# Designing a minibinder against 7-cyano-7-deazaguanine reductase

Protein loops that mix nonpolar side chains with exposed backbone pose a double problem: a partner must cover the greasy groups without stranding the polar ones. Here a 64-residue minibinder meets such a site on NADPH-dependent 7-cyano-7-deazaguanine reductase from a Syntrophobacteraceae bacterium. All structures and effects come from computation, not from experiment.

Target sequence: MTEQDHEGLTQLGHQVAPPASPQEAHLETFVNPHPDVDYVVRLTAPEFTTLCPITGQPDFATVIVDYVPGRCLVESKSFKLFLWSFRNHGIFHEAGTVTIHKRLEQSLQPKYLRVVGLWNVRGGITIDVIRESGALPANCRPLPLGKSDYRGGRE

Starting binder: GEEDEEYILPVAEMNQVRREFLREKLGKDVPEGQEFSEEDLELLRRNYAAFVEFWMRKSRELRQ

Structure prediction before any mutation:
């Protein structure tokens, strides 16, 4: 049990088989070392990929997650594999962001969660889909959604 | 269950739903195994709202 718990948290010397679908993907968590402190964690995934139900071609988005942890933090490699599991699945843009939010909410039970999908939509329109839940503590503010796809608001 | 409805389809089911929409709603056949033509894609685009509703219904029917 303990040895397998550690294999999911490391890439050194191990290959982790990618999940075949979002339903099979497991978001791994670990204990928040500072449960009495409210702070924001941001995860930015600039290369989120799904299939477009209209064209059958890849769609791309930047996914930005901001959360205030409760007892758990999400392990970043498992989050990357979870997102990667969407790459051969058709999904409309709004449902993508909502699904990611549901899974993170279920896995983390955070005090606050915001998931943003910044979709690169062809045809001259971009679509930004935002889902929030929980109450943002008074001393916390999520980072702005700036133009930087990978730098998490360091523009 | 009903409380966890996901509208995510693996590629084979996605293509099945695209084909079924064109046949059932627009009377246009795209044989299995044949690539969708630009005309097919334009029909899906022109009928986007209906296609989204159809997609959601078929996703629930397929398991959810």
């Amino acid at each position: 049990m303990t040895e397998q718990d550690h294999e999911g948290l490391t890439q050194l010397g191990h290959q982790v088989a990618p999940p075949a679908s979002p339903q099979e993907a497991h978001l791994e968590t670990f204990v928040n070392p500072h449960p009495d402190v409210d702070y924001v964690v941001r995860l930015t995934a600039p290369e989120f990929t799904t299939l477009c139900p209209i064209t059958g071609q890849p769609d791309f988005a930047t996914v930005i997650v901001d959360y205030v942890p409760g007892r758990c933090l999400v392990e970043s490699k498992s989050f990357k594999l979870f997102l990667w599991s969407f790459r051969n699945h058709g999904i409309f843009h709004e449902a993508g962001t909502v699904t990611i939010h549901k899974r993170l909410e279920q896995s983390l039970q955070p005090k606050y969660l915001r998931v943003v999908g910044l979709w690169n939509v062809r045809g001259g329109i971009t679509i930004d889909v935002i889902r929030e839940s929980g109450a943002l503590p008074a001393n916390c503010r999520p980072l702005p959604l700036g133009k930087s796809d990978y730098r998490g608001g360091r523009e | 269950g009903e409380e966890d409805e996901e509208y995510i389809l693996p590629v084979a089911e996605m293509n099945q739903v695209r084909r079924e929409f064109l046949r059932e709603k627009l009377g246009k056949d795209v044989p299995e195994g044949q690539e969708f033509s630009e005309e097919d894609l334009e029909l899906l685009r022109r009928n986007y709202a209906a296609f989204v509703e159809f997609w959601m219904r078929k996703s629930r029917e397929l398991r959810q």

The binder presents an N-terminal loop and two helices. Every change is made to the binder, on the running best, which is initially the starting design.

## Arg18 to Glu

Arg18, in helix 1, hydrogen-bonds to the backbone of target Pro53, Ile54 and Thr55. With Glu, computed binding goes down sharply, and no reliable complex emerges. A carboxylate cannot donate hydrogen bonds and probably repels the backbone carbonyls.

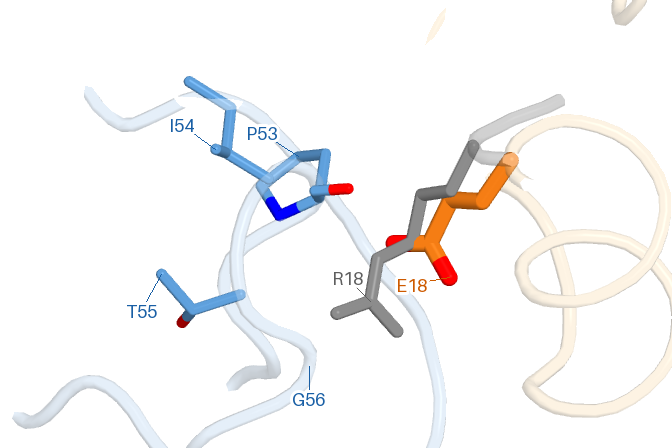
Arg18 to Glu near target Pro53 to Gly56, with the old side chain gray, the new one orange and target residues blue. Here and below, any dashes link polar atoms that lie close in one sampled model; a bond that most other predictions lack is treated as absent in the text.

## Val11 to Leu and Met14 to Leu

Both helix 1 residues touch target Leu51. Val11 also pairs backbones with target Asn88, and Met14 reaches target Pro53. The changes are predicted to be harmless. The leucines keep these contacts, suggesting an adequate fit, although binder Ile8 loses target Phe86 and Arg18 loses its bond to target Pro53. The running best stays.

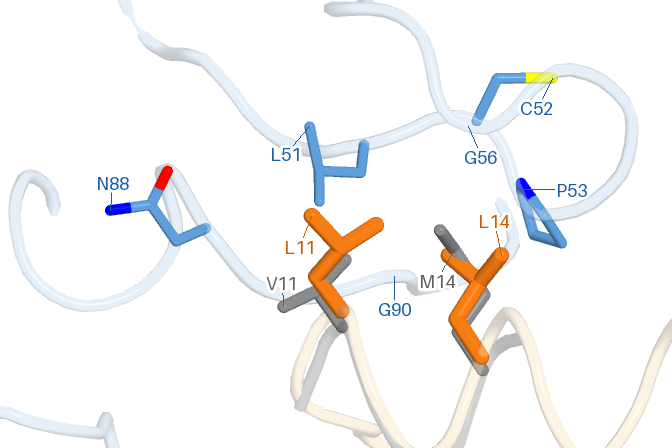
Val11 to Leu and Met14 to Leu near target Leu51, Pro53 and Asn88.

## Arg45 to Phe and Trp55 to Leu

In helix 2, Arg45 grazes target Ile54 and Thr55, while Trp55 lies against target Pro53, Gly90 and Phe92. The mutant scores far below the running best, with no dependable placement. Losing the broad indole ring is a plausible cause, but Phe45 may contribute.

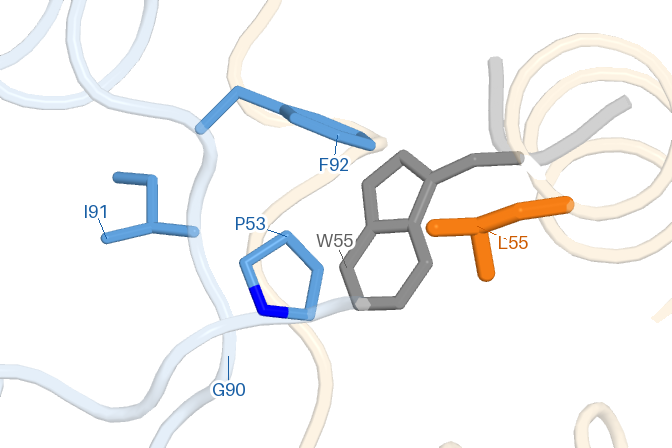
Trp55 to Leu near target Pro53, Gly90 and Phe92.

## Ala49 to Asp

Ala49, in helix 2, has no lasting contact with the target. Computed binding goes up, and this mutant becomes the running best. Asp49 makes no lasting contact either, so the contacts leave the gain unexplained.

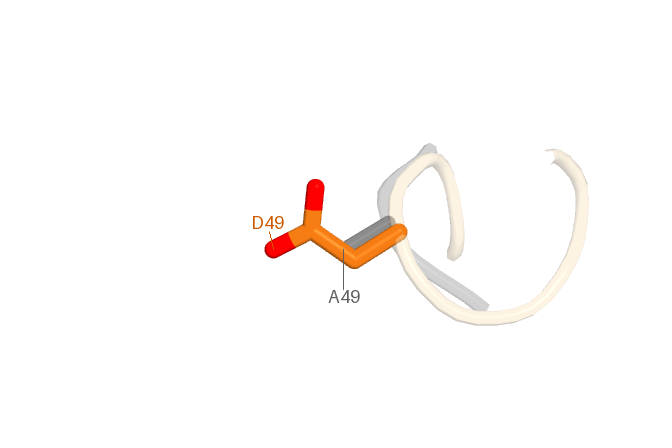
Ala49 to Asp, with no target residue close enough to draw.

## Leu44 to Arg

Leu44, in helix 2, rests on target Ile54. The change is predicted to be harmful. Arg44 hydrogen-bonds to that residue's backbone instead, which apparently does not repay the lost nonpolar packing.

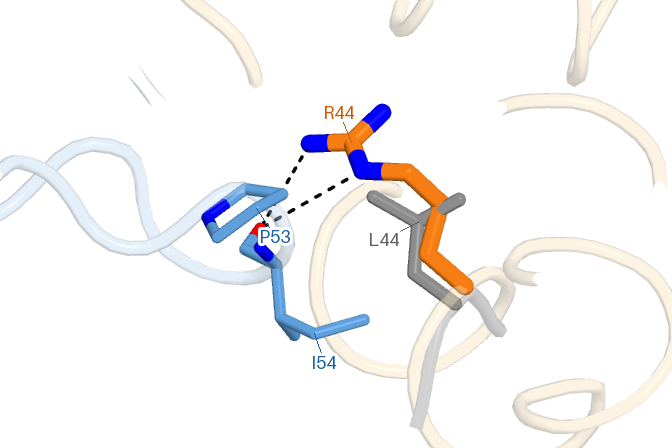
Leu44 to Arg near target Pro53 and Ile54.

## Pro10 to Val and Met14 to Ala

Pro10, in the binder's loop, touches target His89, and Met14 meets target Leu51, Pro53 and Gly90. Computed binding goes down steeply, and the docking becomes uncertain. Valine may loosen the loop and alanine may leave a cavity, but their effects cannot be separated.

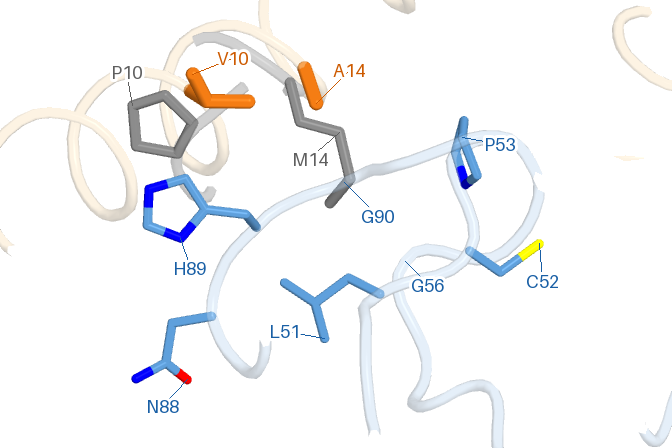
Pro10 to Val and Met14 to Ala, overlaid on the earlier pose near target Leu51, Pro53 and His89.

## Ala50 to Glu

Ala50, in helix 2, makes no consistent target contact. The mutant scores level with the running best and is not kept. Glu50 also stays clear of the target, probably leaving its charge in water.

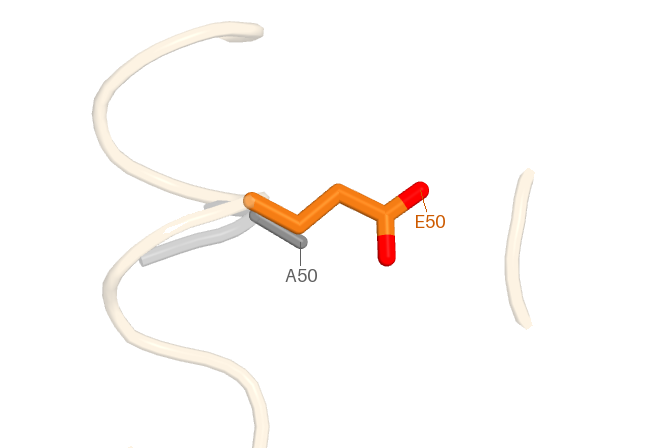
Ala50 to Glu, with no target residue within drawing range.

## Leu41 to Ser and Val52 to Ala

Along helix 2, Leu41 contacts target Thr55 and Val52 contacts target Phe92. Together the changes are predicted to be helpful, and both are carried forward. The smaller residues keep their partners, and binder Arg45 now settles against target Ile54. Less bulk may let the helix seat better, though neither change can be credited alone.

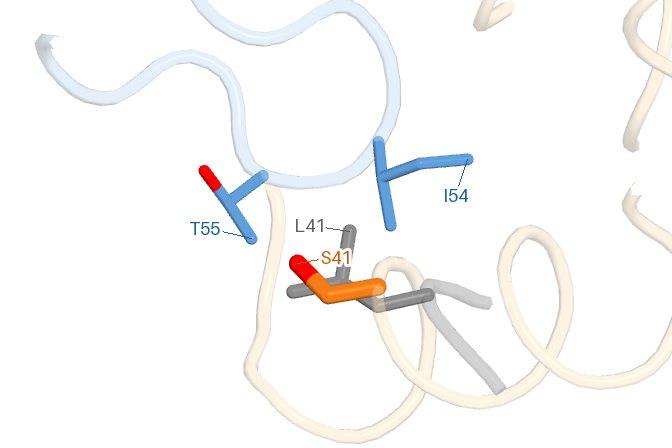
Leu41 to Ser near target Ile54 and Thr55.

## Ser41 to Lys and Trp55 to Tyr

Ser41 touches target Thr55, and Trp55 spans target Pro53, Gly90 and Phe92. This mutant scores below the running best. Lys41 retains its contact, while Tyr55 keeps the proline and phenylalanine but exchanges packing on the glycine for a hydrogen bond to its backbone. The smaller ring may cover the patch less well, although lysine could share the blame.

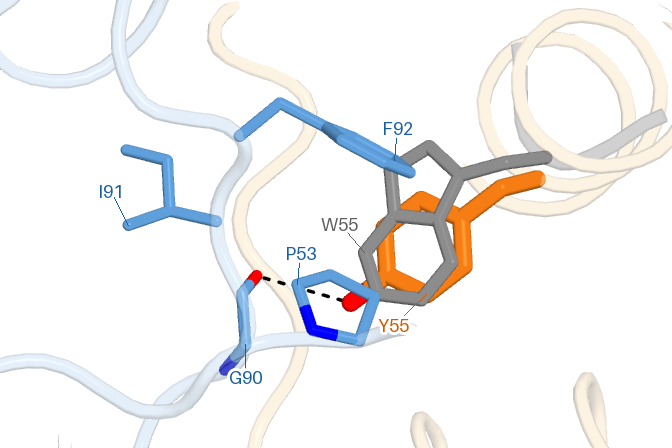
Trp55 to Tyr near target Pro53, Gly90 and Phe92.

## Glu2 to Ala and Ala52 to Gly

Glu2, in the binder's loop, brushes target Lys102, while Ala52 sits against target Phe92. Computed binding hardly moves, and the running best stands. Ala2 has no lasting partner and Gly52 only skims the ring, suggesting that neither original contact contributes much.

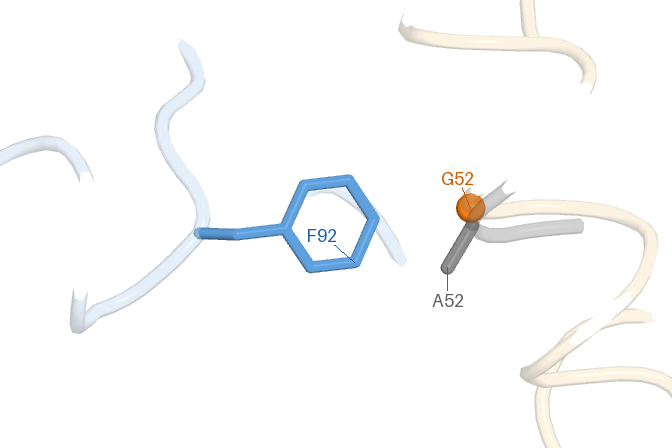
Ala52 to Gly near target Phe92.

## Met14 to Phe

In the running best, Met14 nestles among target Leu51, Pro53, Gly56 and Gly90. Phenylalanine is predicted to be very harmful. It keeps all these contacts except Pro53, and binder Glu6 loses target Thr99. A rigid ring probably fits poorly in a space that accepts methionine or leucine.

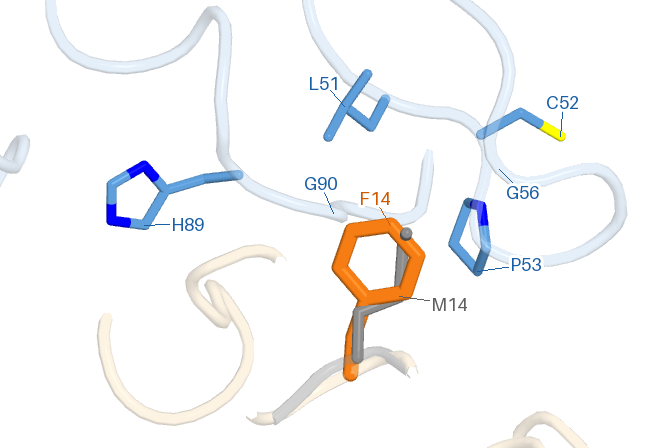
Met14 to Phe near target Leu51, Pro53, Gly56 and Gly90.

## Met14 to Phe and Arg18 to Lys

Met14 occupies that same space, and Arg18 bonds to the target backbone from Pro53 to Thr55. The mutant scores far below the running best. Phe14 exchanges target Pro53 for His89, Lys18 bonds only to target Ile54, and binder Ser41 loses target Thr55. Lysine lacks arginine's wide array of donors, but Phe14 alone already causes a large drop, so lysine's cost is unclear.

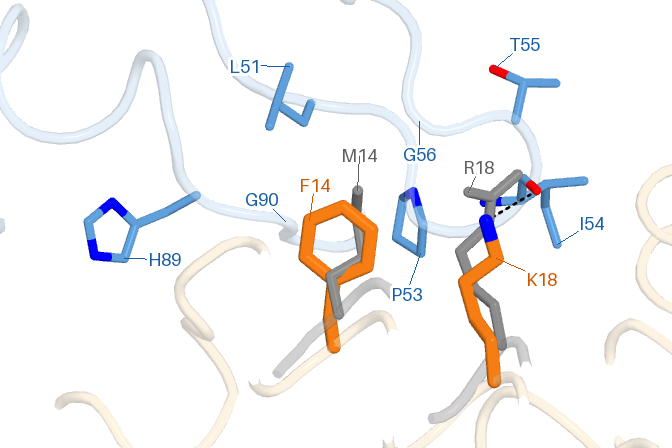
Met14 to Phe and Arg18 to Lys near target Leu51 and Pro53 to Gly56.

## Glu6 to Ile and Met14 to Ile

Glu6, in the binder's loop, leans on target Thr99, while Met14 lies between target Leu51, Pro53, Gly56 and Gly90. Computed binding goes down greatly, leaving no trustworthy pose. Isoleucine branches close to the backbone and may suit position 14 badly, but Ile6 could also matter.

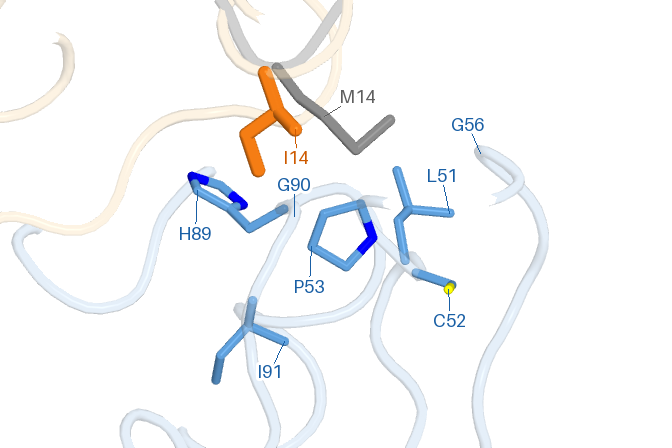
Met14 to Ile, overlaid on the earlier pose near target Leu51, Pro53 and Gly90.

## Glu6 to Asp and Ser41 to Lys

Glu6 contacts target Thr99, and Ser41 contacts target Thr55. The pair is predicted to be harmless but is not adopted. Asp6 only grazes target Ala95 and Thr99, Lys41 keeps its partner, and binder Glu3 gains a backbone hydrogen bond with target Lys102. Lysine's apparent tolerance here points toward Tyr55 as the earlier liability.

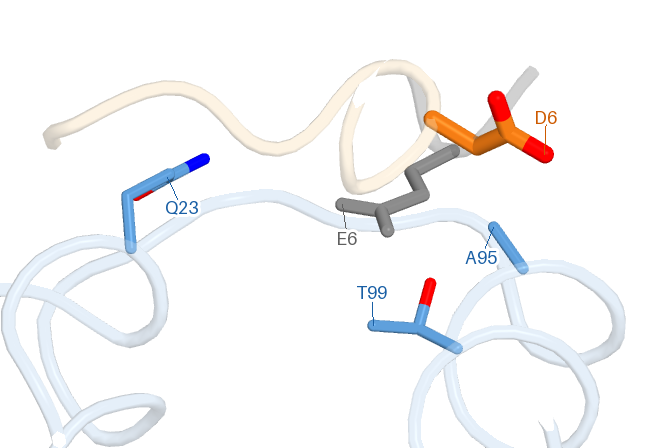
Glu6 to Asp near target Gln23, Ala95 and Thr99.

## Leu44 to Phe and Tyr48 to Phe

Both helix 2 residues cover target Ile54, and Tyr48 also meets target Phe92. The mutant scores on a par with the running best, which stays. Both phenylalanines preserve these contacts, although binder Met14 loses target Pro53 and Ala52 loses target Phe92. Nonpolar coverage seems to matter more than the tyrosine hydroxyl.

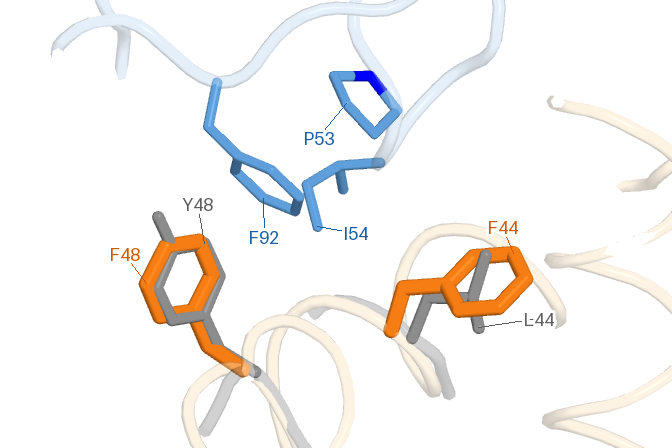
Leu44 to Phe and Tyr48 to Phe near target Pro53, Ile54 and Phe92.

## Glu6 to Asp and Ser59 to Tyr

Glu6 rests on target Thr99, whereas Ser59, in helix 2, has no regular partner. Computed binding goes up, and both changes enter the running best. Asp6 hydrogen-bonds to target Gln23, binder Glu3 gains a backbone bond with target Lys102, and binder Met14 loses target Pro53. Tyr59 makes no lasting contact. The loop may be better anchored, but Asp6 brought no gain alongside Lys41, so the credit remains uncertain.

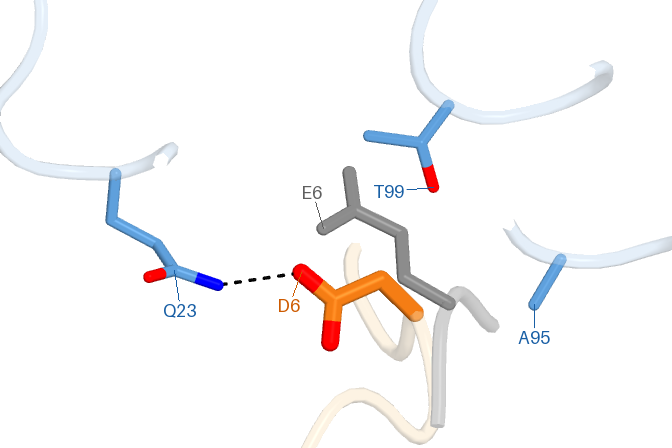
Glu6 to Asp beside target Gln23, Ala95 and Thr99.

## Pro10 to Leu and Trp55 to Lys

Pro10 lies against target His89, and Trp55 covers target Pro53, Gly90 and Phe92. The changes are predicted to be severely harmful, and no convincing complex forms. Lost loop rigidity, a charge on a nonpolar patch, or both could be responsible.

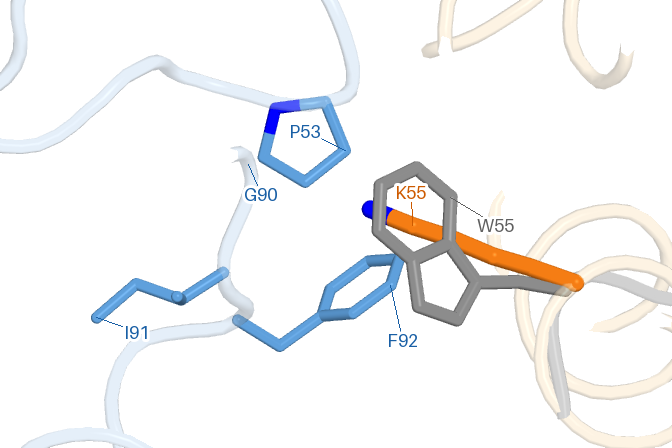
Trp55 to Lys, overlaid on the earlier pose near target Pro53, Gly90 and Phe92.

## Asp6 to Leu

Asp6 hydrogen-bonds to target Gln23. With leucine, the mutant scores below the running best. Leu6 touches target Thr99 instead, suggesting that this position is better served by an acidic, polar side chain.

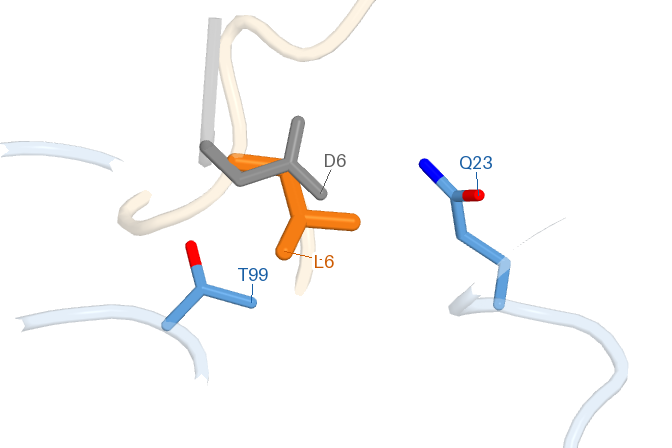
Asp6 to Leu near target Gln23 and Thr99.

## Arg18 to Ala

Arg18 still bonds to the backbone of target Pro53, Ile54 and Thr55. Computed binding goes down sharply. Ala18 makes no lasting contact, though binder Met14 regains target Pro53. Since alanine adds no opposing charge, losing arginine's hydrogen bonds appears costly in itself.

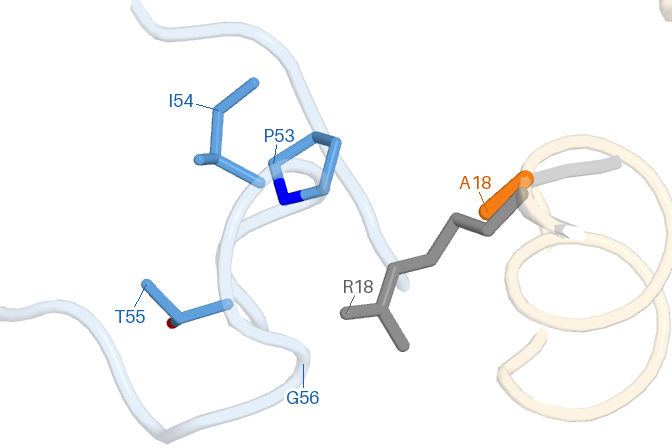
Arg18 to Ala near target Pro53 to Gly56.

## The final design

The overall best carries Glu6 to Asp, Leu41 to Ser, Ala49 to Asp, Val52 to Ala and Ser59 to Tyr. It scores far above the start, and its interface is predicted with confidence.

Final binder: GEEDEDYILPVAEMNQVRREFLREKLGKDVPEGQEFSEEDSELLRRNYDAFAEFWMRKYRELRQ

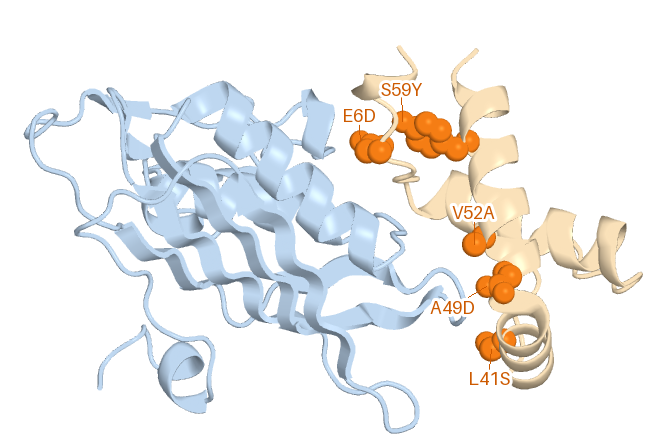
The final complex, with the target pale blue, the binder pale orange and changed side chains as orange spheres.

## What this target wants

The predictions favor arginine at binder position 18, donating hydrogen bonds to the target backbone from Pro53 to Thr55, and methionine or perhaps leucine at 14, against target Leu51. Target Pro53, Ile54 and Phe92 are covered by the binder's Leu44, Tyr48, Phe51 and Trp55. Positions 44 and 48 appear to accept phenylalanine, and small residues at 41 and 52 are favored together.

In the modelled binder loop, an acidic residue at 6 suits target Gln23, Ile8 and Pro10 lie on target His89, and Leu9 and the adjoining helix's Val11 pair backbones with target Gly90 and Asn88. Ile8, Leu9 and Phe51 remain untested.

The predictions argue against glutamate or alanine at binder position 18, phenylalanine at 14, arginine at 44 and leucine at 6. Replacing Pro10 or Trp55 also looks risky, although that evidence comes only from paired changes.